# Changing a nanobody against a VapC family toxin

An arginine projects from a helix of the target, a bacterial VapC family toxin from a type II toxin-antitoxin system, placing a positive charge beside a largely hydrophobic surface. The binder is a nanobody of 117 residues.

Target sequence: MFAEVITYAELVEITESALQLRQAYIDYGVVTQKSMLDGLHVALASVAGCTMIVSWNFKHIVHFQKIPLYRAINVIKGYSQLDIYSPLEVINYEG

Starting nanobody: QVQLQESGGGLVQPGGSLRLSCAASGSIPSDYTMGWYRQAPGKQREPVAISADEILILYAEPVKGRFTISRDNAQNKVYLQMNSLKPEDTAVYYCWLDQYLIGRVSWGQGTQVTVSS

Predicted complex (target, then binder):
């Protein structure tokens, strides 16, 4: 694991790029008002160059219908193709 | 394994048109995205068009309005109609398939498109 020191200018660039990428997710209809935070997390991971999100932070969130859409938008916008998983989707709780 | 075979490349004059085809064969899953990348001499391979699901079709900015991707899911084929071709479109065009549930990407061998006077 890298320990990485991020300057203020790098943080601003990552945040601005992530907001632009999330706007693309919104424009294509993948992210809605209910999923704005989810979209931001995917966008931040994509811009920062992550190859996978393991989603303790996406408790109710990973929809199989959205995976190909996020990945396609990332490709066209020049960002990483993320593998997006939720450990909670593997655990089947019947309430 | 999925295997991809492109066809339809060639030499064309500026303003001309070409249609590329790509057929997928082998162990094809039910859940996949198909698309096209290209690589010009001395440049990195770049995305051109992606058909992600039947609803979401995406184009790189330089080709919007000129190129059209379409898909025949019954035959596991993808097509790229390229109109109003420019010398800048000269590249090897690669078919691409994303098995997004397992994170596996497959590439074709490529087909050359040359746009020249």
């Amino acid at each position: 694991m890298f320990a990485e020191v991020i300057t203020y200018a790098e943080l601003v660039e990552i945040t601005e790029s992530a907001l632009q990428l999330r706007q693309a997710y919104i424009d294509y209809g993948v992210v809605t008002q209910k999923s704005m935070l989810d979209g931001l997390h995917v966008a931040l991971a994509s811009v920062a160059g992550c190859t996978m999100i393991v989603s303790w932070n996406f408790k109710h969130i990973v929809h199989f219908q959205k995976i190909p859409l996020y990945r396609a938008i990332n490709v066209i916008k020049g960002y990483s193709q993320l593998d997006i998983y939720s450990p909670l989707e593997v655990i089947n709780y019947e309430g | 394994q999925v295997q991809l075979q492109e066809s339809g490349g060639g030499l064309v004059q500026p303003g001309g048109s070409l249609r590329l085809s790509c057929a997928a064969s082998g162990s094809i899953p039910s859940d996949y995205t198909m698309g096209w990348y290209r690589q010009a001499p001395g440049k990195q391979r770049e995305p051109v068009a992606i058909s992600a699901d039947e609803i979401l079709i995406l184009y790189a900015e330089p080709v919007k309005g000129r190129f059209t991707i379409s898909r025949d899911n019954a035959q596991n084929k993808v097509y790229l109609q390229m109109n109003s071709l420019k010398p800048e479109d000269t590249a090897v065009y690669y078919c691409w398939l994303d098995q997004y549930l397992i994170g596996r990407v497959s590439w074709g061998q490529g087909t050359q498109v040359t746009v020249s006077s």

Numbering runs sequentially along each chain and follows no antibody scheme. The arginine is target R71, which forms a salt bridge with binder D98. Every structure and binding outcome here is computed, and none is measured. Each mutant is compared with its parent, the best design so far.

## A52->V

Q: Binder A52, in CDR2, only grazes target P68, L69 and A72. Does A52->V bring a predicted gain, a loss or no change?

A: A large gain, and this mutant becomes the parent. Valine packs against target P68 and L69, probably filling space that alanine leaves open. Binder L56 loses its contact with target Y28.

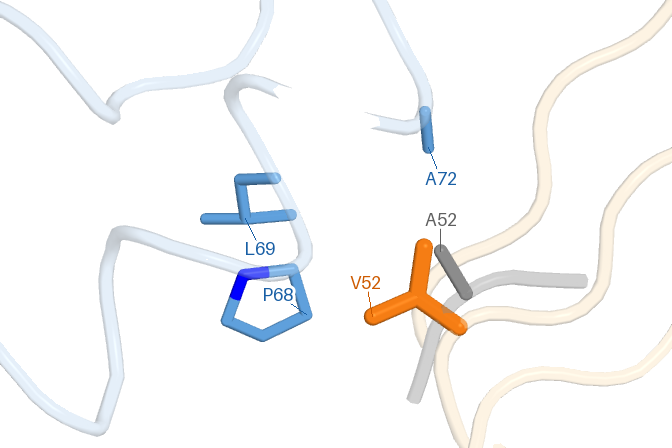
A52->V, with the old side chain in gray, the new one in orange, and target P68, L69 and A72 in blue. The close-ups each come from a single predicted structure, whose polar contacts are dashed; the text counts only contacts that most of the models share.

## L58->H

Q: Binder L58, in CDR2, nestles among target Y28, A72, I73 and I76. Is predicted binding lost with L58->H?

A: Yes, it declines sharply, and the parent stays. The complex cannot be modelled with confidence, so the new contacts are unknown. A polar ring plausibly suits this hydrophobic patch poorly.

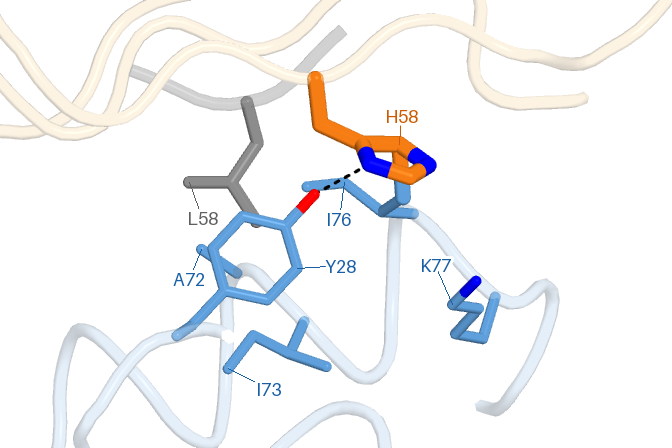
L58->H with target Y28, A72, I73, I76 and K77.

## G103->R

Q: Binder G103, in CDR3, lightly brushes target R71, D83 and Y85. How does G103->R affect predicted affinity?

A: There is no discernible effect, and the parent stays. Arginine lies against target D83 and Y85, hydrogen bonds to the I84 backbone and forms a salt bridge with E89. Binder I102 loses its backbone hydrogen bond to target Y85, which may offset these additions.

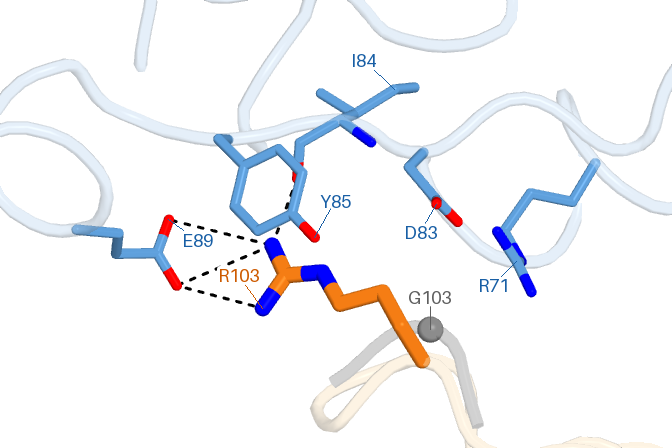
G103->R with target R71, D83, I84, Y85 and E89.

## Y59->F

Q: Binder Y59, in CDR2, just reaches target I76. Is a gain, a loss or no change expected from Y59->F?

A: No real change, so tyrosine stays. Phenylalanine makes the same marginal contact, suggesting that the hydroxyl contributes little.

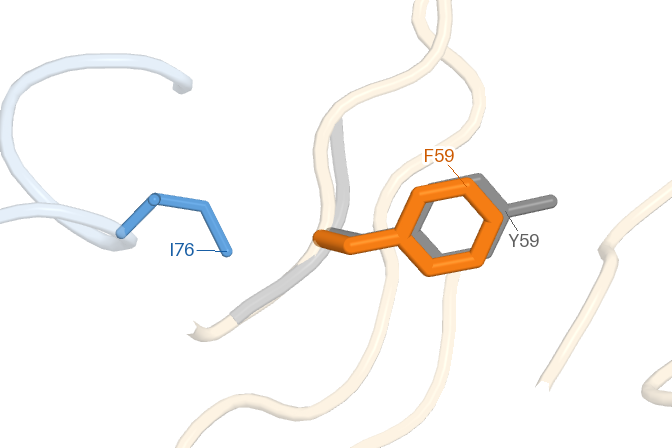
Y59->F with target I76.

## L56->T + G103->R

Q: Binder L56, in CDR2, rests on target L69, while binder G103 skims target R71, D83 and Y85. Is predicted binding lost with L56->T + G103->R?

A: No, it improves, and both changes carry forward. Threonine hardly reaches target L69, and arginine again engages target D83, I84, Y85 and E89. Binder Y37, P47 and I50 lose their packing against target V75. Since G103->R alone is neutral, threonine appears to help, either independently or together with arginine. The contacts do not explain why.

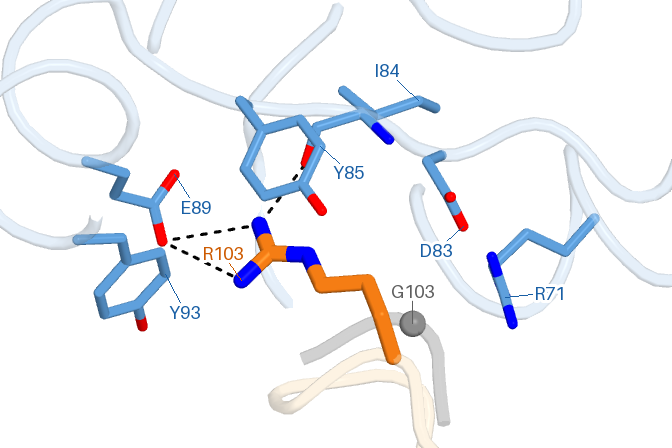
G103->R with target R71, D83, I84, Y85, E89 and Y93.

## V105->D

Q: Binder V105, in CDR3, has faint contact with target R71 and Q81. What does V105->D do to modelled affinity?

A: Nothing discernible, and valine stays. Aspartate hydrogen bonds to target Q81, but that may only repay the cost of drawing a charged group away from water.

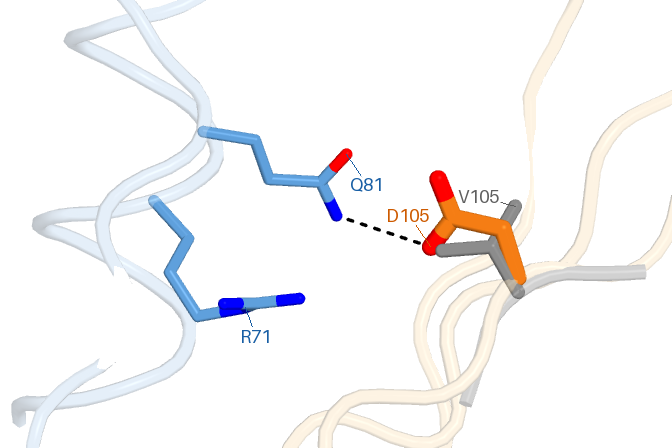
V105->D with target R71 and Q81.

## Y100->F

Q: Binder Y100, in CDR3, lies across target I67, P68 and R71. Gain, loss or no change in predicted binding from Y100->F?

A: Essentially no change, and the parent stays. Phenylalanine keeps the same contacts, so the ring probably matters more than the hydroxyl.

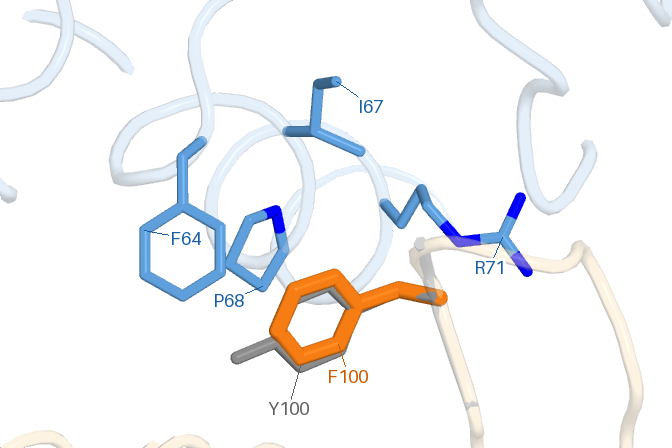
Y100->F with target F64, I67, P68 and R71.

## W96->Q

Q: In the parent, binder W96 of CDR3 only grazes target Q81. Is predicted binding lost with W96->Q?

A: No, it strengthens, and this mutant becomes the parent. Glutamine hydrogen bonds to target Q81, and binder Y37, P47 and I50 regain their packing against target V75. Replacing the bulky ring with a slimmer amide may both supply a polar partner and let the neighboring surfaces close.

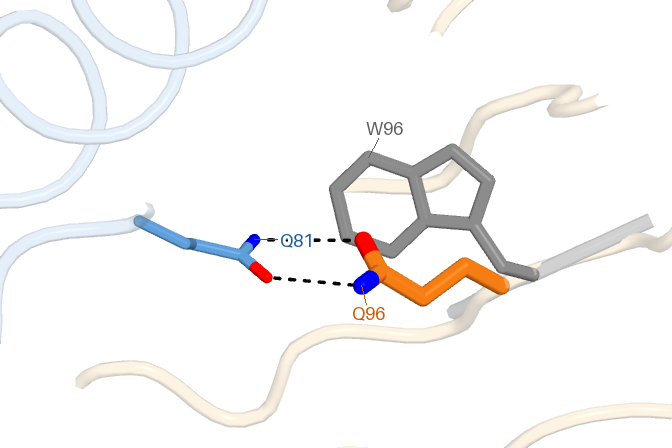
W96->Q with target Q81.

## L58->W

Q: Binder L58 sits against target Y28, A72, I73 and I76. How does L58->W affect computed affinity?

A: It decreases greatly, so leucine stays. Tryptophan contacts target Y28 and L69 but gives up A72, I73 and I76. It is probably too large for the space leucine occupies, so hydrophobicity alone seems insufficient.

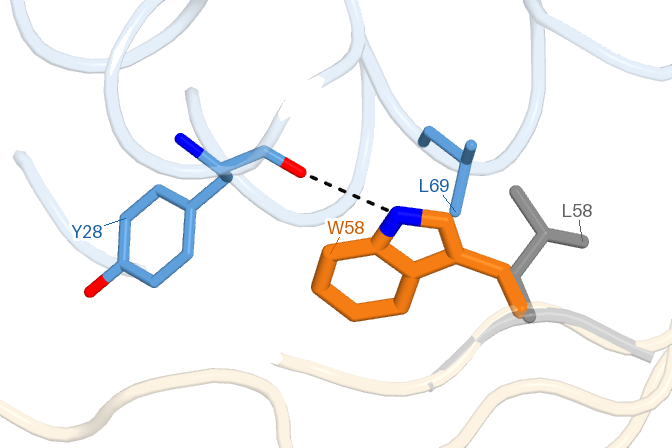
L58->W with target Y28 and L69, the old binder overlaid on the new pose.

## D98->R

Q: Binder D98, in CDR3, forms a salt bridge with target R71 and a hydrogen bond with Q81. Does D98->R give a predicted gain, a loss or no change?

A: A large loss, and aspartate stays. The new arginine still bonds to target Q81 and pairs with D83, but puts positive charge close to R71. Contacts shift nearby, with binder Q96 and R103 losing their hydrogen bonds to target Q81 and I84, respectively. Trading attraction for repulsion likely outweighs the contacts gained.

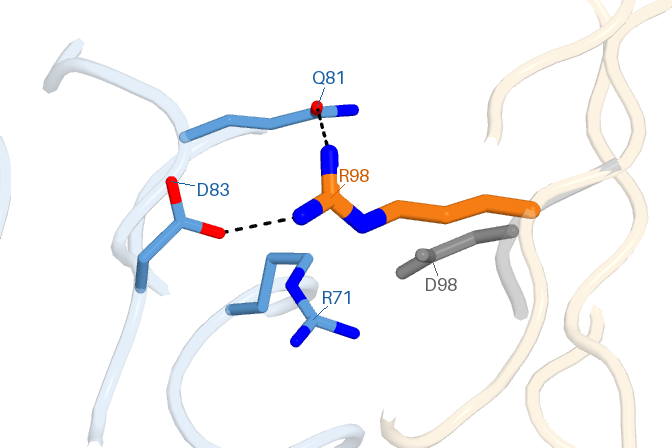
D98->R with target R71, Q81 and D83.

## P29->A

Q: Binder P29, in CDR1, has no lasting contact with the target. Is predicted binding lost with P29->A?

A: No, it is preserved, and the parent stays. Alanine also makes no consistent contact, as expected for a position outside the interface.

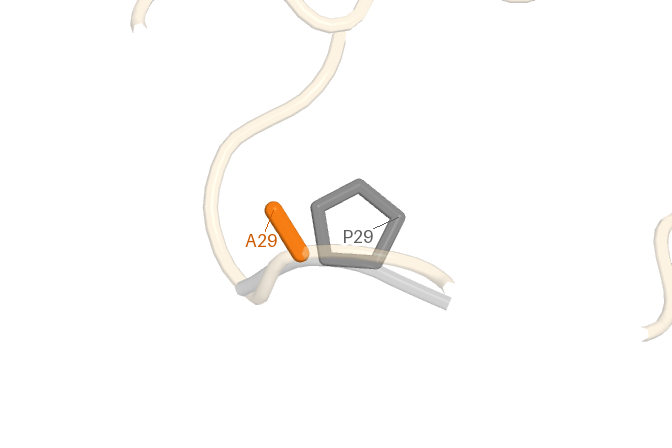
P29->A, with no target residue near enough to draw.

## V52->L + V105->Q

Q: Binder V52 packs against target P68 and L69, while binder V105 brushes target R71 and Q81. What is the predicted effect of V52->L + V105->Q on affinity?

A: It decreases, and neither change is kept. Both new residues retain the old contacts, and binder R103 gains packing against target D83, so the contacts do not explain the loss. Leucine might fit less comfortably, but neither change is tested alone.

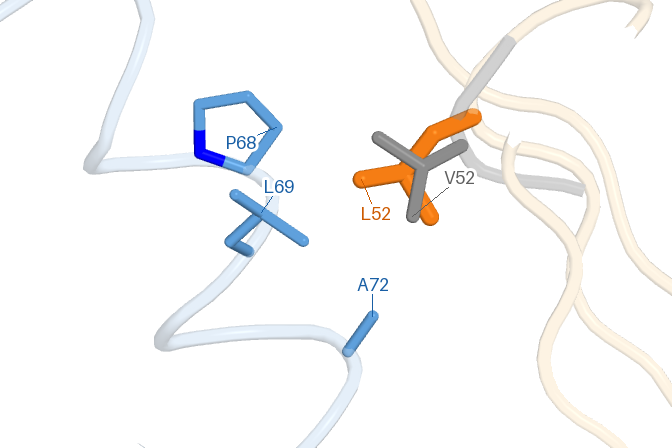
V52->L with target P68, L69 and A72.

## P29->A + L101->R

Q: Binder P29 has no regular target partner, while binder L101, in CDR3, leans on target F64. Is a gain, a loss or no change predicted for P29->A + L101->R?

A: No appreciable change, and the parent stays. Alanine remains uninvolved, arginine keeps the F64 contact, and binder Y100 loses its packing against target I67. The hydrocarbon stem of arginine may stand in for leucine.

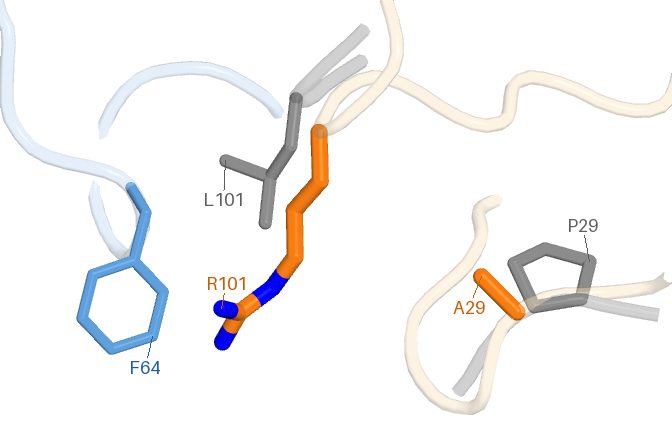
L101->R + P29->A with target F64.

## V52->T + I57->V

Q: Binder V52 rests on target P68 and L69, and binder I57, also in CDR2, just reaches target Y28. Is modelled binding lost with V52->T + I57->V?

A: No, it holds, and the parent stays. Binder T52 packs against target P68 but no longer L69, while binder V57 still grazes target Y28. Threonine shares valine's branched shape, which may be enough here.

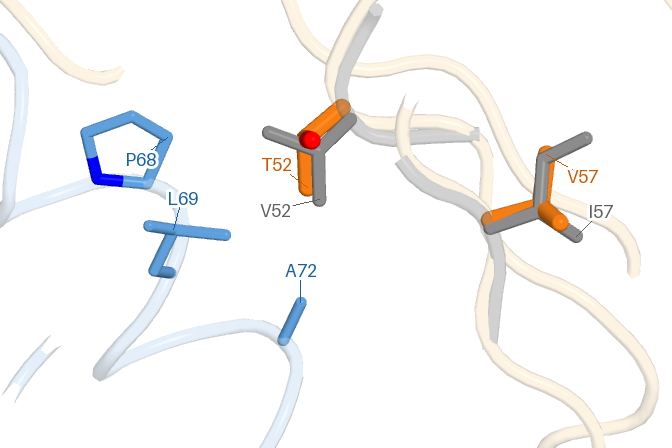
V52->T + I57->V with target P68, L69 and A72.

## I50->Y + L101->P

Q: Binder I50, in CDR2, covers target A72, V75 and I76, and binder L101 meets target F64. How does I50->Y + L101->P affect predicted affinity?

A: It decreases, and neither change is kept. Tyrosine gains a hydrogen bond to target Q81 but loses I76. Proline scarcely reaches target F64, and binder Y100 stops packing against target P68. Poorer packing is a likely cause, though either change could be responsible.

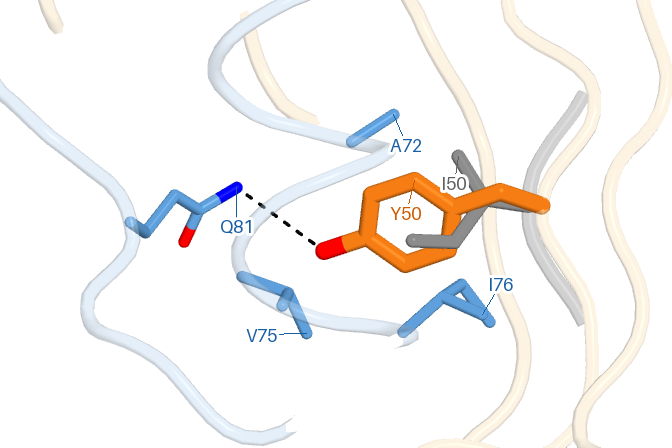
I50->Y with target A72, V75, I76 and Q81.

## I57->L

Q: Binder I57 makes glancing contact with target Y28. Gain, loss or no change in computed binding from I57->L?

A: No notable change, so isoleucine stays. Leucine touches Y28 just as lightly, suggesting a peripheral position.

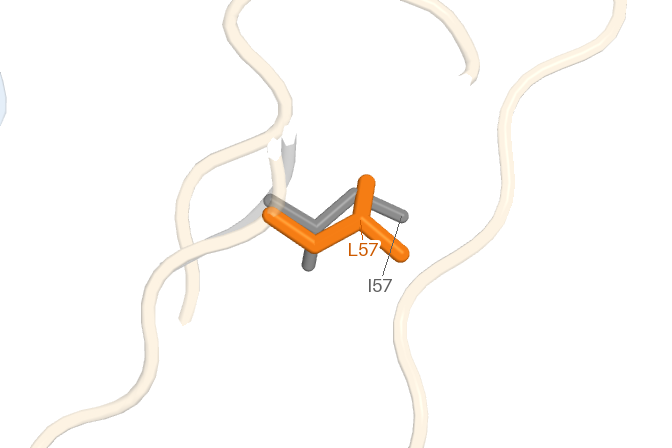
I57->L, with no target residue near enough to draw.

## D31->I + Q96->W

Q: Binder D31, in CDR1, lacks a stable target contact, while binder Q96 hydrogen bonds to target Q81. Is predicted binding lost with D31->I + Q96->W?

A: Yes, it declines, and the parent stays. Isoleucine finds no partner, tryptophan loses the hydrogen bond, and binder Y37 and I50 stop packing against target V75. This mirrors the earlier W96->Q result and points to position 96, although a contribution from D31->I is possible.

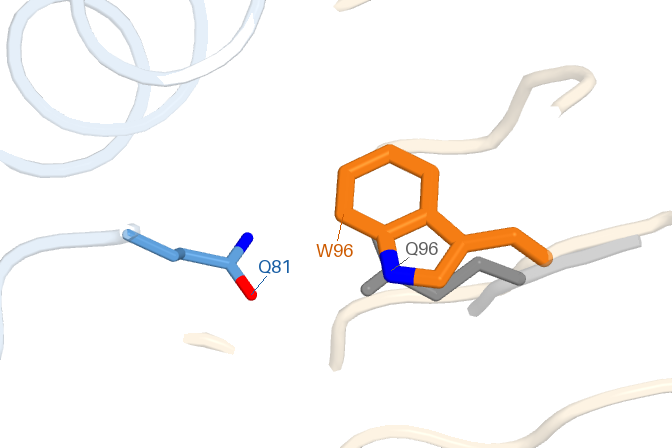
Q96->W with target Q81.

## I57->F + D98->Y

Q: Binder I57 skims target Y28, while binder D98 pairs with target R71 and bonds to Q81. What does I57->F + D98->Y do to expected affinity?

A: It decreases greatly, and neither change is kept. Phenylalanine remains marginal, while tyrosine lies against target R71 and hydrogen bonds to D83. Binder Q96 loses its bond to target Q81, and binder Y100 and L101 lose packing against target I67 and F64, respectively. The missing salt bridge is the likeliest cause, consistent with D98->R, but this pair does not isolate it.

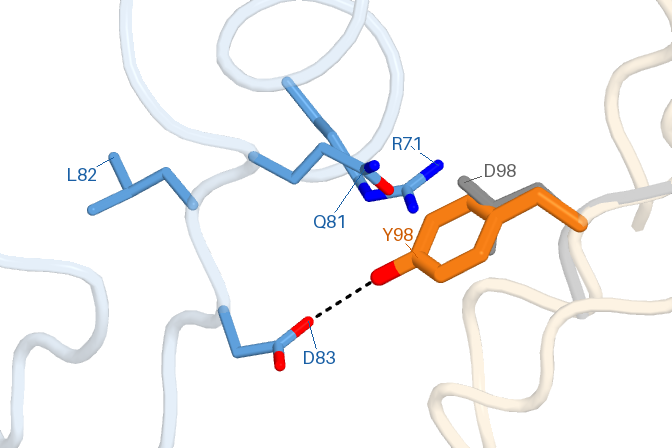
D98->Y with target R71, Q81, L82 and D83.

## A52->V + L56->T + W96->Q + G103->R

The best design carries these four changes. It is predicted to bind far better than the starting nanobody, and its interface is modelled with confidence.

Final sequence: QVQLQESGGGLVQPGGSLRLSCAASGSIPSDYTMGWYRQAPGKQREPVAISVDEITILYAEPVKGRFTISRDNAQNKVYLQMNSLKPEDTAVYYCQLDQYLIRRVSWGQGTQVTVSS

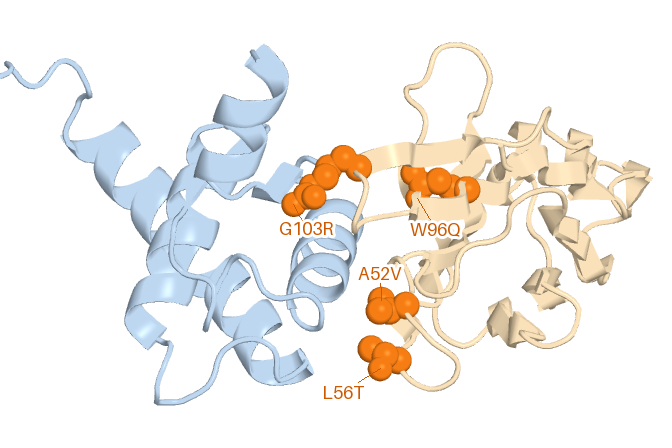
The final complex, with the target in pale blue, the binder in pale orange and side chains that differ from the start as orange spheres.

## What this target wants from a binder

The predictions favor closely fitting, mostly hydrophobic side chains along the target's helical surface. Binder L58 meets target Y28, A72, I73 and I76, while binder I50 and framework residues Y37 and P47 cover target V75. At binder position 52, a small branched residue suits target P68 and L69: valine does much better than alanine, and threonine appears tolerated.

Around target R71 and Q81, the predictions favor complementary polar groups, with aspartate at binder position 98 and glutamine at 96. An aromatic ring at binder position 100 covers target I67 and P68, and leucine or arginine at 101 reaches target F64. Binder R103 extends the interface to target I84, Y85 and E89, although a predicted gain appears only when binder T56 accompanies it.

The predictions disfavor histidine or tryptophan at binder position 58, positive charge at 98 and tryptophan at 96. Binder Y50, L52, Y98 and P101 are also suspect, though each appears only in a paired change. The changes tried singly at binder positions 29, 57, 59 and 105 offer little, even when they add a hydrogen bond.